Interviewer: The target is a ComF family protein from a Chloroflexota bacterium, with this sequence: MRPAGSPADRFLGSDSGTVIGEHLVLAMAALEYEGALRRAMQRLKYGGAARLAGPLAIAALPVLARLLQVSGPAPLVPVPLHPHRLRARGYNQAQLLASALAHGAGLRSLDLLVRTHATERQHRLSRVARLHNLRDAFSMAAEARPPPVVIVVDDILTTSATLEACAGVLRSAGVDRVYGFAIAREV

The binder is a 126-residue nanobody that starts as: EVQLVESGGGLVQPGGSLRLSCAASGRTSSISVMAWFRQAPGQEREFVAGILINLGVTLYADSVRGRFTNSRDNSKNTLYLQMNSLRAEDTAVYYCAAETASYTTSTNGGDIFDYWGQGTLVTVSS

Backbone model:
Amino acid sequence: MRPAGSPADRFLGSDSGTVIGEHLVLAMAALEYEGALRRAMQRLKYGGAARLAGPLAIAALPVLARLLQVSGPAPLVPVPLHPHRLRARGYNQAQLLASALAHGAGLRSLDLLVRTHATERQHRLSRVARLHNLRDAFSMAAEARPPPVVIVVDDILTTSATLEACAGVLRSAGVDRVYGFAIAREV
Amino acid sequence: EVQLVESGGGLVQPGGSLRLSCAASGRTSSISVMAWFRQAPGQEREFVAGILINLGVTLYADSVRGRFTNSRDNSKNTLYLQMNSLRAEDTAVYYCAAETASYTTSTNGGDIFDYWGQGTLVTVSS
């Protein structure tokens, strides 16, 4: 996959499922989630180490540049964190990463998406039921006017479900093309 | 504030070449992206080529990759678009656009480029 490869292959591991749900054009992850990276990402997500967003974003910039060759210049849109978790954690790690990536690339980060309160109930559901209920998990921020192309940013790419749900909301709001980007993917 | 002025448009035969220029003036040190867009009659404006100044990376739309070359003269604050192997479908008004480096939590992302030139017409016709 040297010339960029199929980002969906990197996104889904062995299952290409390249455009599951049809809203996401493609997604890329910069690094494999292992070793020192895994420890750093865990500290960012659970350990209160917000300062790690900068170094992690810098490490990911070369891969973001490759995605931008496909998408053209586009603003970054962080996956929103549930308000309950935001209060408990004090920050949204995806927002910190999107902000740091945007700063490094000279692009903008736009908070176009919000997480609805209804999804707190859904976190107690099975994995399959969570996938079905993610369609209602996100909405546009009030009075948002999205640009024609965006890149949705998350910290770790596990499945396409979260990015696809975000892409669906953005496409319904008038975005022409939605791409995904994560610092790390699970291997 | 930044002002952008395009020049170099004109009439050219298919297979020909043109070089567009975009002169930037004002507070140019804050510019983080410079790009060319184009708009043909009855179509939406589309991205053509751009430079991400912080990364030193040039981006191209697939429709122009290999035919157009984007370059920048830092000493003159001028963006160039060398257009080779021109085709009828390249006929459009070409716009220079610039974005200043900023992080924002804004929810309004409609037109993300802060500054636009007036446009220069390129016509490719036999």

Where does it sit?

Designer: Against target helices bearing L68, Q69 and A105, a strand at R108, and loops around P73, G106 and R145. Numbering runs sequentially along each chain, without an antibody scheme. All structures and binding outcomes here are computed rather than measured.

Interviewer: Can the T58N mutant, in CDR2, out-bind the starting design?

Designer: Yes, it is predicted to, and it becomes the baseline for further edits. Threonine and asparagine both make a backbone hydrogen bond to target Q69, so the contacts don't explain the gain.

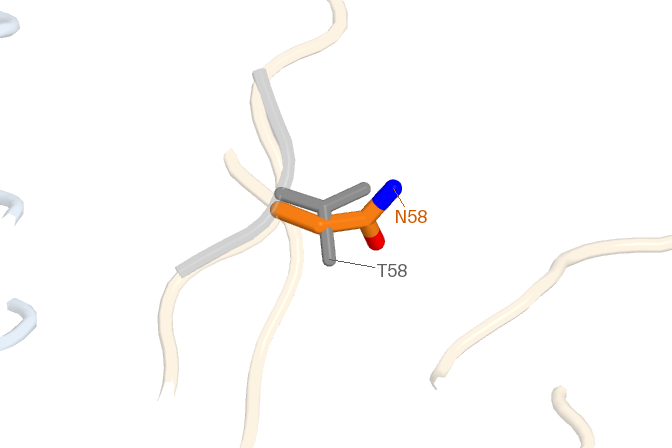
T58N is shown with the old side chain gray and the new one orange; target residues, blue in other close-ups, are too distant to be drawn. Here and below, any dashes link polar atoms that lie close in one sampled model; some don't hold up in repeat predictions, and the text doesn't count them.

Interviewer: Is binding lower or higher after S32L, in CDR1?

Designer: Far lower in the prediction, so the baseline stays. Serine rests against target G106 and hydrogen-bonds to its backbone. Leucine keeps the touch but has no hydroxyl for the bond, and CDR2 loses contacts with target A105 and G72. This spot seems to suit a small polar side chain.

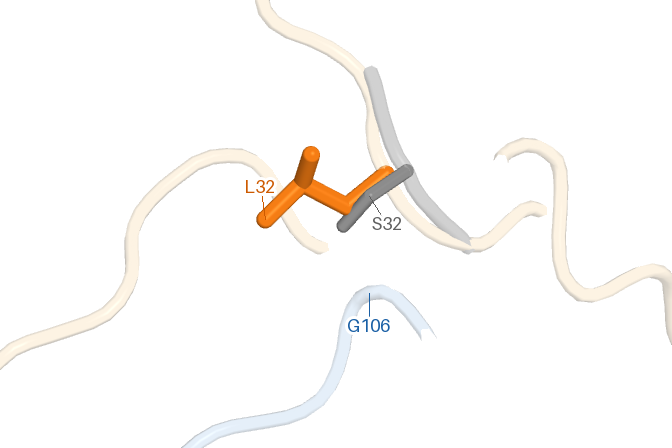
S32L is shown beside target G106.

Interviewer: What would you anticipate from L59F/I112D, in CDR2 and CDR3?

Designer: A large predicted decline, so neither is kept. Binder L59 lies against target L68, Q69, G72 and P73, and binder I112 against target P75 and P147. The mutant cannot be placed reliably, leaving its contacts unknown. A ring may crowd the first patch, or a charge may suit the prolines poorly, but the effects can't be separated.

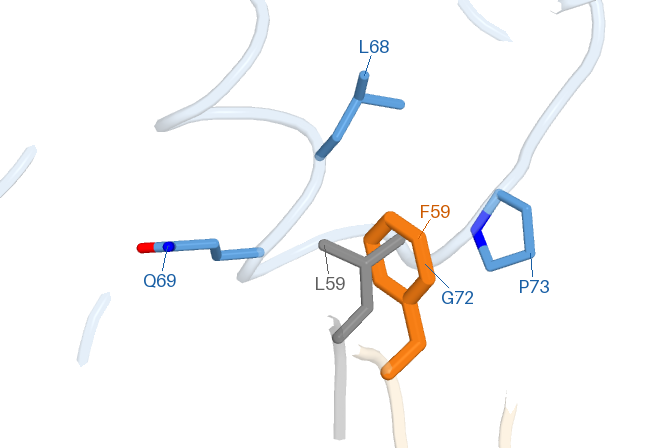
L59F is shown with target L68, Q69, G72 and P73.

Interviewer: Would V33Y/S102V, in CDR1 and CDR3, be worth keeping?

Designer: No, modelled binding drops sharply. Binder V33 sits against target P73, while binder S102 only grazes target L107 and R108. No dependable arrangement emerges for the mutant. Tyrosine could be too large beside the proline, though either edit might be responsible.

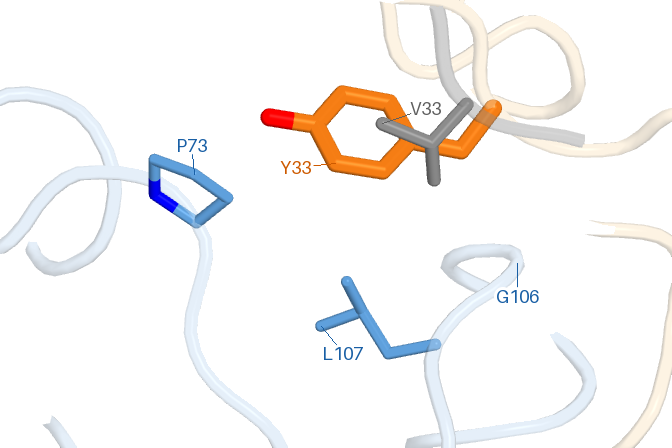
V33Y is shown with target P73, G106 and L107.

Interviewer: What is the expected affinity change for S106K, in CDR3?

Designer: A large decrease, so serine stays. Its backbone hydrogen-bonds to that of target D111, whereas lysine finds no steady partner. The binder shifts, and its T107 and N108 lose contacts with target A144 and R145. I infer that the long, charged side chain fits this loop arrangement poorly, even though the original bond uses only backbone atoms.

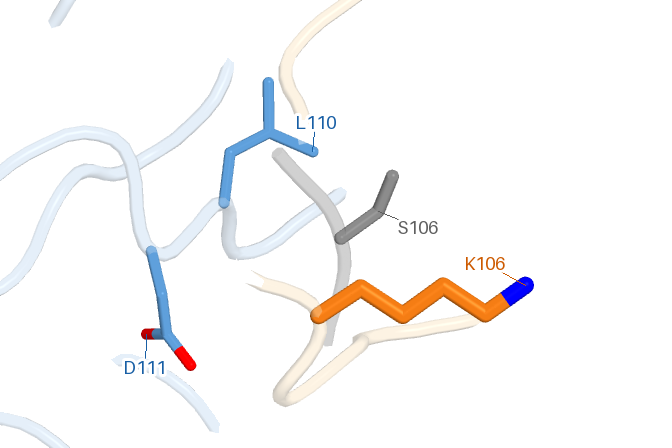
S106K is shown with target L110 and D111.

Interviewer: Can the S32G mutant out-bind the baseline?

Designer: No, it is predicted to fall short. Glycine merely brushes target A105 and G106, without serine's hydrogen bond. Binder A101 gains contact with target G106, but the same CDR2 contacts disappear as with leucine. Since both a larger and a smaller residue do worse, the hydroxyl probably matters.

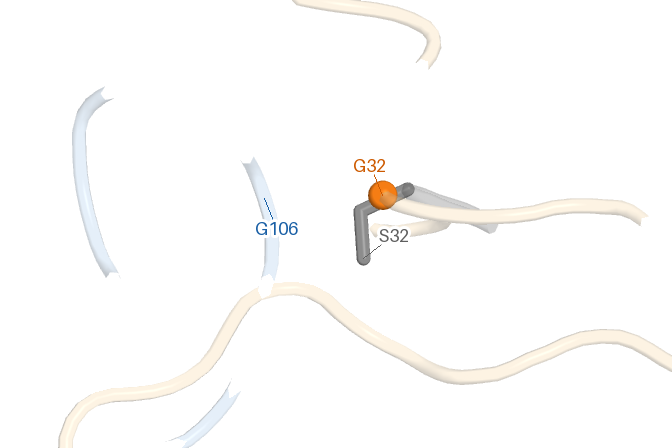
S32G is shown beside target G106.

Interviewer: Is binding lower or higher after L55F/L59R/G109L, across CDR2 and CDR3?

Designer: Much lower, as computed, and all three are dropped. In the baseline, binder L55 touches target A105, binder L59 covers the patch around target P73, and binder G109 bonds backbone to backbone with target R145. The mutant has no trustworthy placement. Charge on a largely nonpolar patch or lost glycine flexibility could hurt, but neither is isolated.

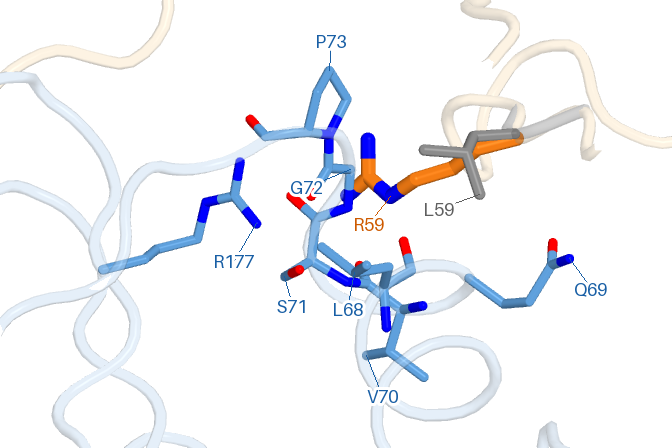
L59R, laid onto the earlier design's pose, is shown with target L68 through P73 and R177.

Interviewer: What outcome would you anticipate for L52G, in CDR2?

Designer: A steep predicted decline, so leucine remains. It makes only light contact with target L68, P73, A105 and L107, yet with glycine the binding position becomes uncertain. Leucine may fill space between these nonpolar residues or help CDR2 hold its shape.

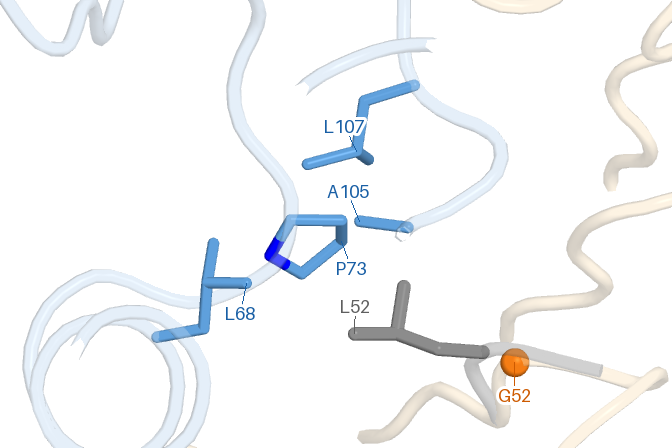
L52G, laid onto the earlier design's pose, is shown with target L68, P73, A105 and L107.

Interviewer: If L52F/T107K were adopted, in CDR2 and CDR3, would it be worth keeping?

Designer: No, predicted binding is far weaker. Binder L52 borders that nonpolar cluster, while binder T107 leans on target A144 and shares a backbone hydrogen bond with target R145. The mutant's contacts can't be assigned with confidence. Both replacements are bigger, so crowding is plausible at either position.

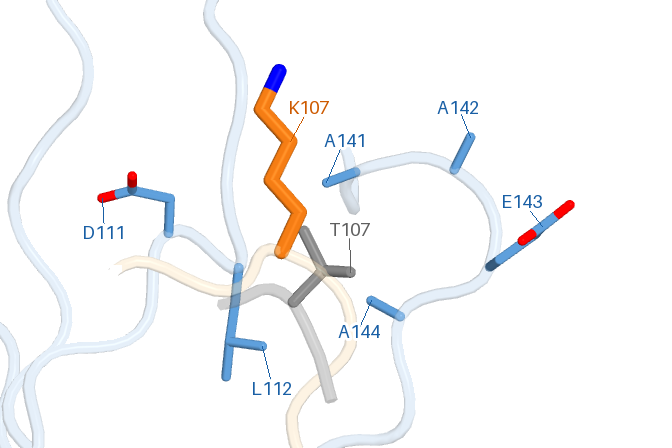
T107K is shown with target D111, L112 and A141 through A144.

Interviewer: What affinity change is expected for V57L/T105S/T107R, in those same loops?

Designer: A large decrease, leaving the baseline unchanged. Binder V57 skims target Q69, binder T105 rests on target D111, and binder T107 meets target A144 and R145. No reliable complex is predicted afterward. A long, positive side chain at 107 is again a suspect, but again it comes with other edits.

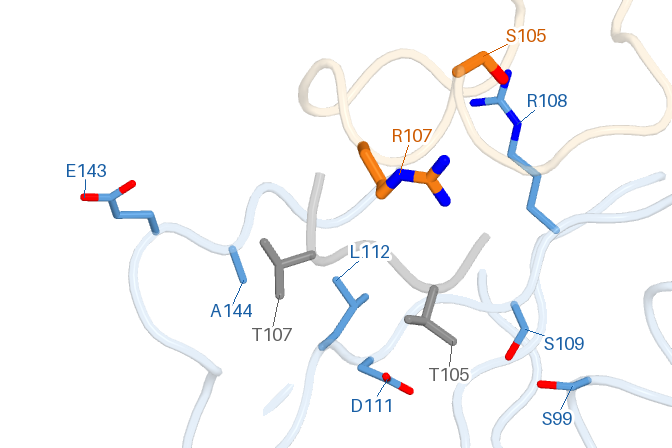
T107R and T105S, laid onto the earlier design's pose, are shown with target residues including R108, D111 and A144.

Interviewer: Can N54L/E99L, in CDR2 and CDR3, out-bind the baseline?

Designer: Yes, in the prediction it can, and both edits carry forward. Binder position 54 trades a hydrogen bond to the backbone of target H103 and contact with A105 for packing against target G106. Binder position 99 gives up its salt bridge with target R108 but still touches it and now reaches target L107. Nonpolar packing may outweigh polar bonds that compete with water, though neither edit can take sole credit.

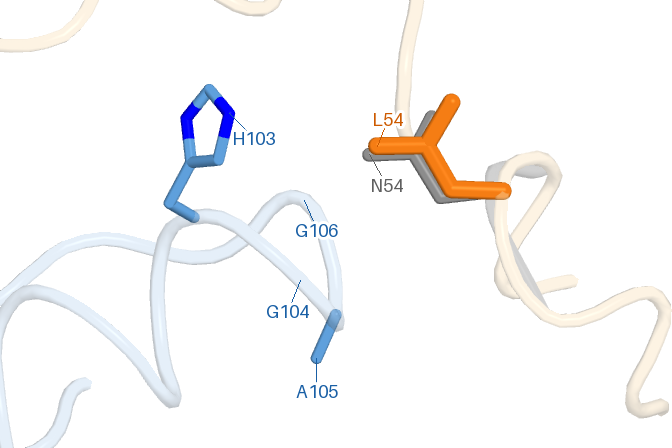
N54L is shown with target H103, G104, A105 and G106.

Interviewer: Is binding lower or higher after V57I/T107I/D114A, across CDR2 and CDR3?

Designer: Far lower, as modelled, so none is kept. Binder V57 lightly meets target A65 and Q69, binder T107 holds target A144 and R145, and binder D114 forms a salt bridge with target R108. The mutant's placement is unresolved. Alanine removes the remaining acidic partner of R108, which may be costly, but the isoleucines could contribute too.

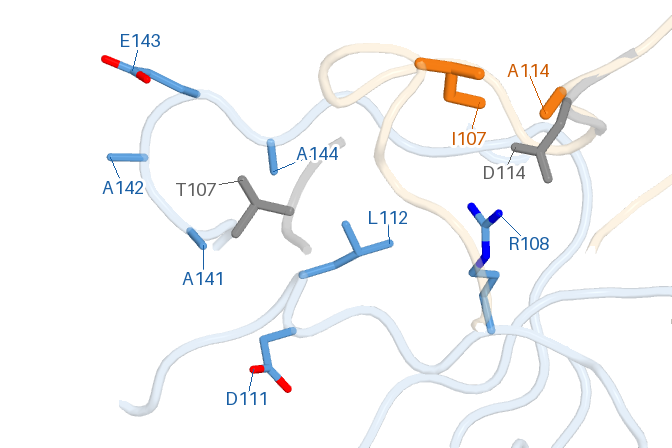
T107I and D114A, laid onto the earlier design's pose, are shown with target residues including R108, D111 and A144.

Interviewer: What would you anticipate from N58T, restoring the original CDR2 residue?

Designer: A predicted decline, so asparagine stays. The backbone hydrogen bond to target Q69 persists, and binder L55 even gains contact with target L61. The contacts still offer no explanation, but the preference for asparagine holds in both backgrounds.

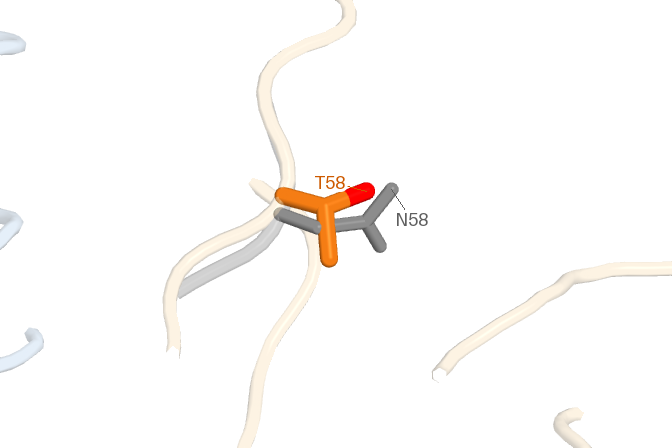
N58T is shown with no target residue near enough to be drawn.

Interviewer: Would T100V/N108Q/I112L, all in CDR3, be worth keeping?

Designer: Yes, computed binding improves, making this the baseline. Binder position 100 goes from grazing target R108 to making a backbone hydrogen bond with it. Binder position 108 goes from resting on target R145 to pairing backbones with it. Where isoleucine touches target P75, binder L112 spans target P73, A74 and P75 and makes a backbone hydrogen bond to R108. Binder A101 also meets target G106.

In exchange, binder L99 leaves target R108, and binder S106 and T107 lose their backbone bonds to target D111 and R145, so those bonds appear dispensable here. The loop seems to settle differently, with no single edit shown to be the cause.

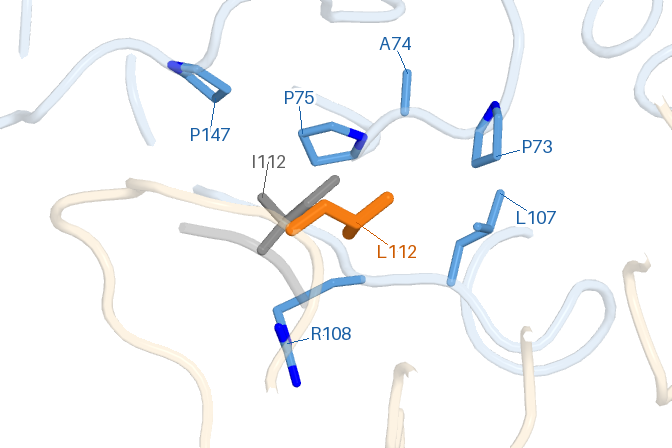
I112L is shown with target P73, A74, P75, L107, R108 and P147.

Interviewer: What is the expected affinity change for L54F/L59Y/T105E, in CDR2 and CDR3?

Designer: A large decrease, so the baseline stands. Binder F54 adds target A105 to its G106 contact, but binder Y59 keeps only target G72 and P73, losing L68 and Q69. Binder T105 skims target R108, whereas glutamate hydrogen-bonds to target Q95 and sits near the likewise negative D111.

Binder V33, L52 and L55 gain packing, but F47 loses target P73, and binder R65 and G110 lose hydrogen bonds to target Q69 and R145. Charge repulsion and a poorly fitting ring are both possible causes.

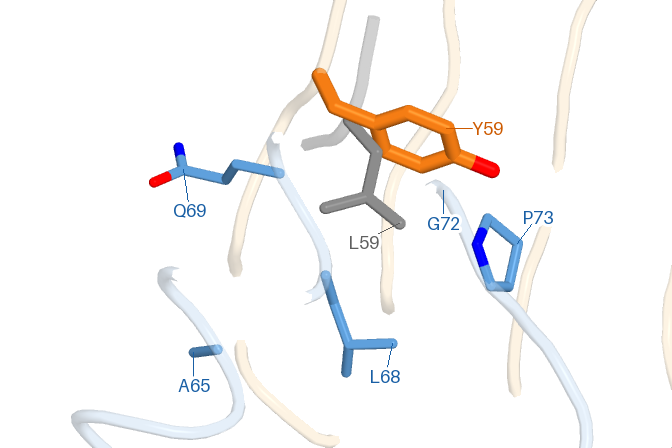
L59Y is shown with target A65, L68, Q69, G72 and P73.

Interviewer: Which design is best overall?

Designer: The one carrying N54L/T58N/E99L/T100V/N108Q/I112L. It has a confidently modelled interface and is predicted to bind far better than the start. Its sequence is: EVQLVESGGGLVQPGGSLRLSCAASGRTSSISVMAWFRQAPGQEREFVAGILILLGVNLYADSVRGRFTNSRDNSKNTLYLQMNSLRAEDTAVYYCAALVASYTTSTQGGDLFDYWGQGTLVTVSS

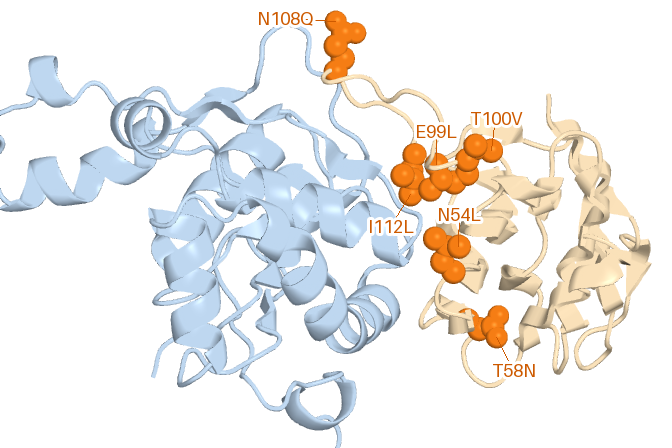
The final complex is shown with the target pale blue, the binder pale orange and side chains that differ from the start as orange spheres.

Interviewer: What does this target want from a binder?

Designer: The predictions favor nonpolar cover around target L68, P73 and P75, supplied by binder F47, L52, L59, L112 and F113, and leucines at binder 54, 55 and 99 along target A105 to L107. They favor a small hydroxyl at binder 32 and asparagine at 58. The best design also keeps acidic D114 opposite target R108 and binder R65 bonded to target Q69, while the backbones of binder Q108 and G110 pair with target R145.

They argue against leucine or glycine at binder 32, glycine at 52 and lysine at 106. More tentatively, because these edits come only in combinations, they discourage rings or arginine at 59, larger residues at 107, acids at 105 or 112, and removing the charge at 114.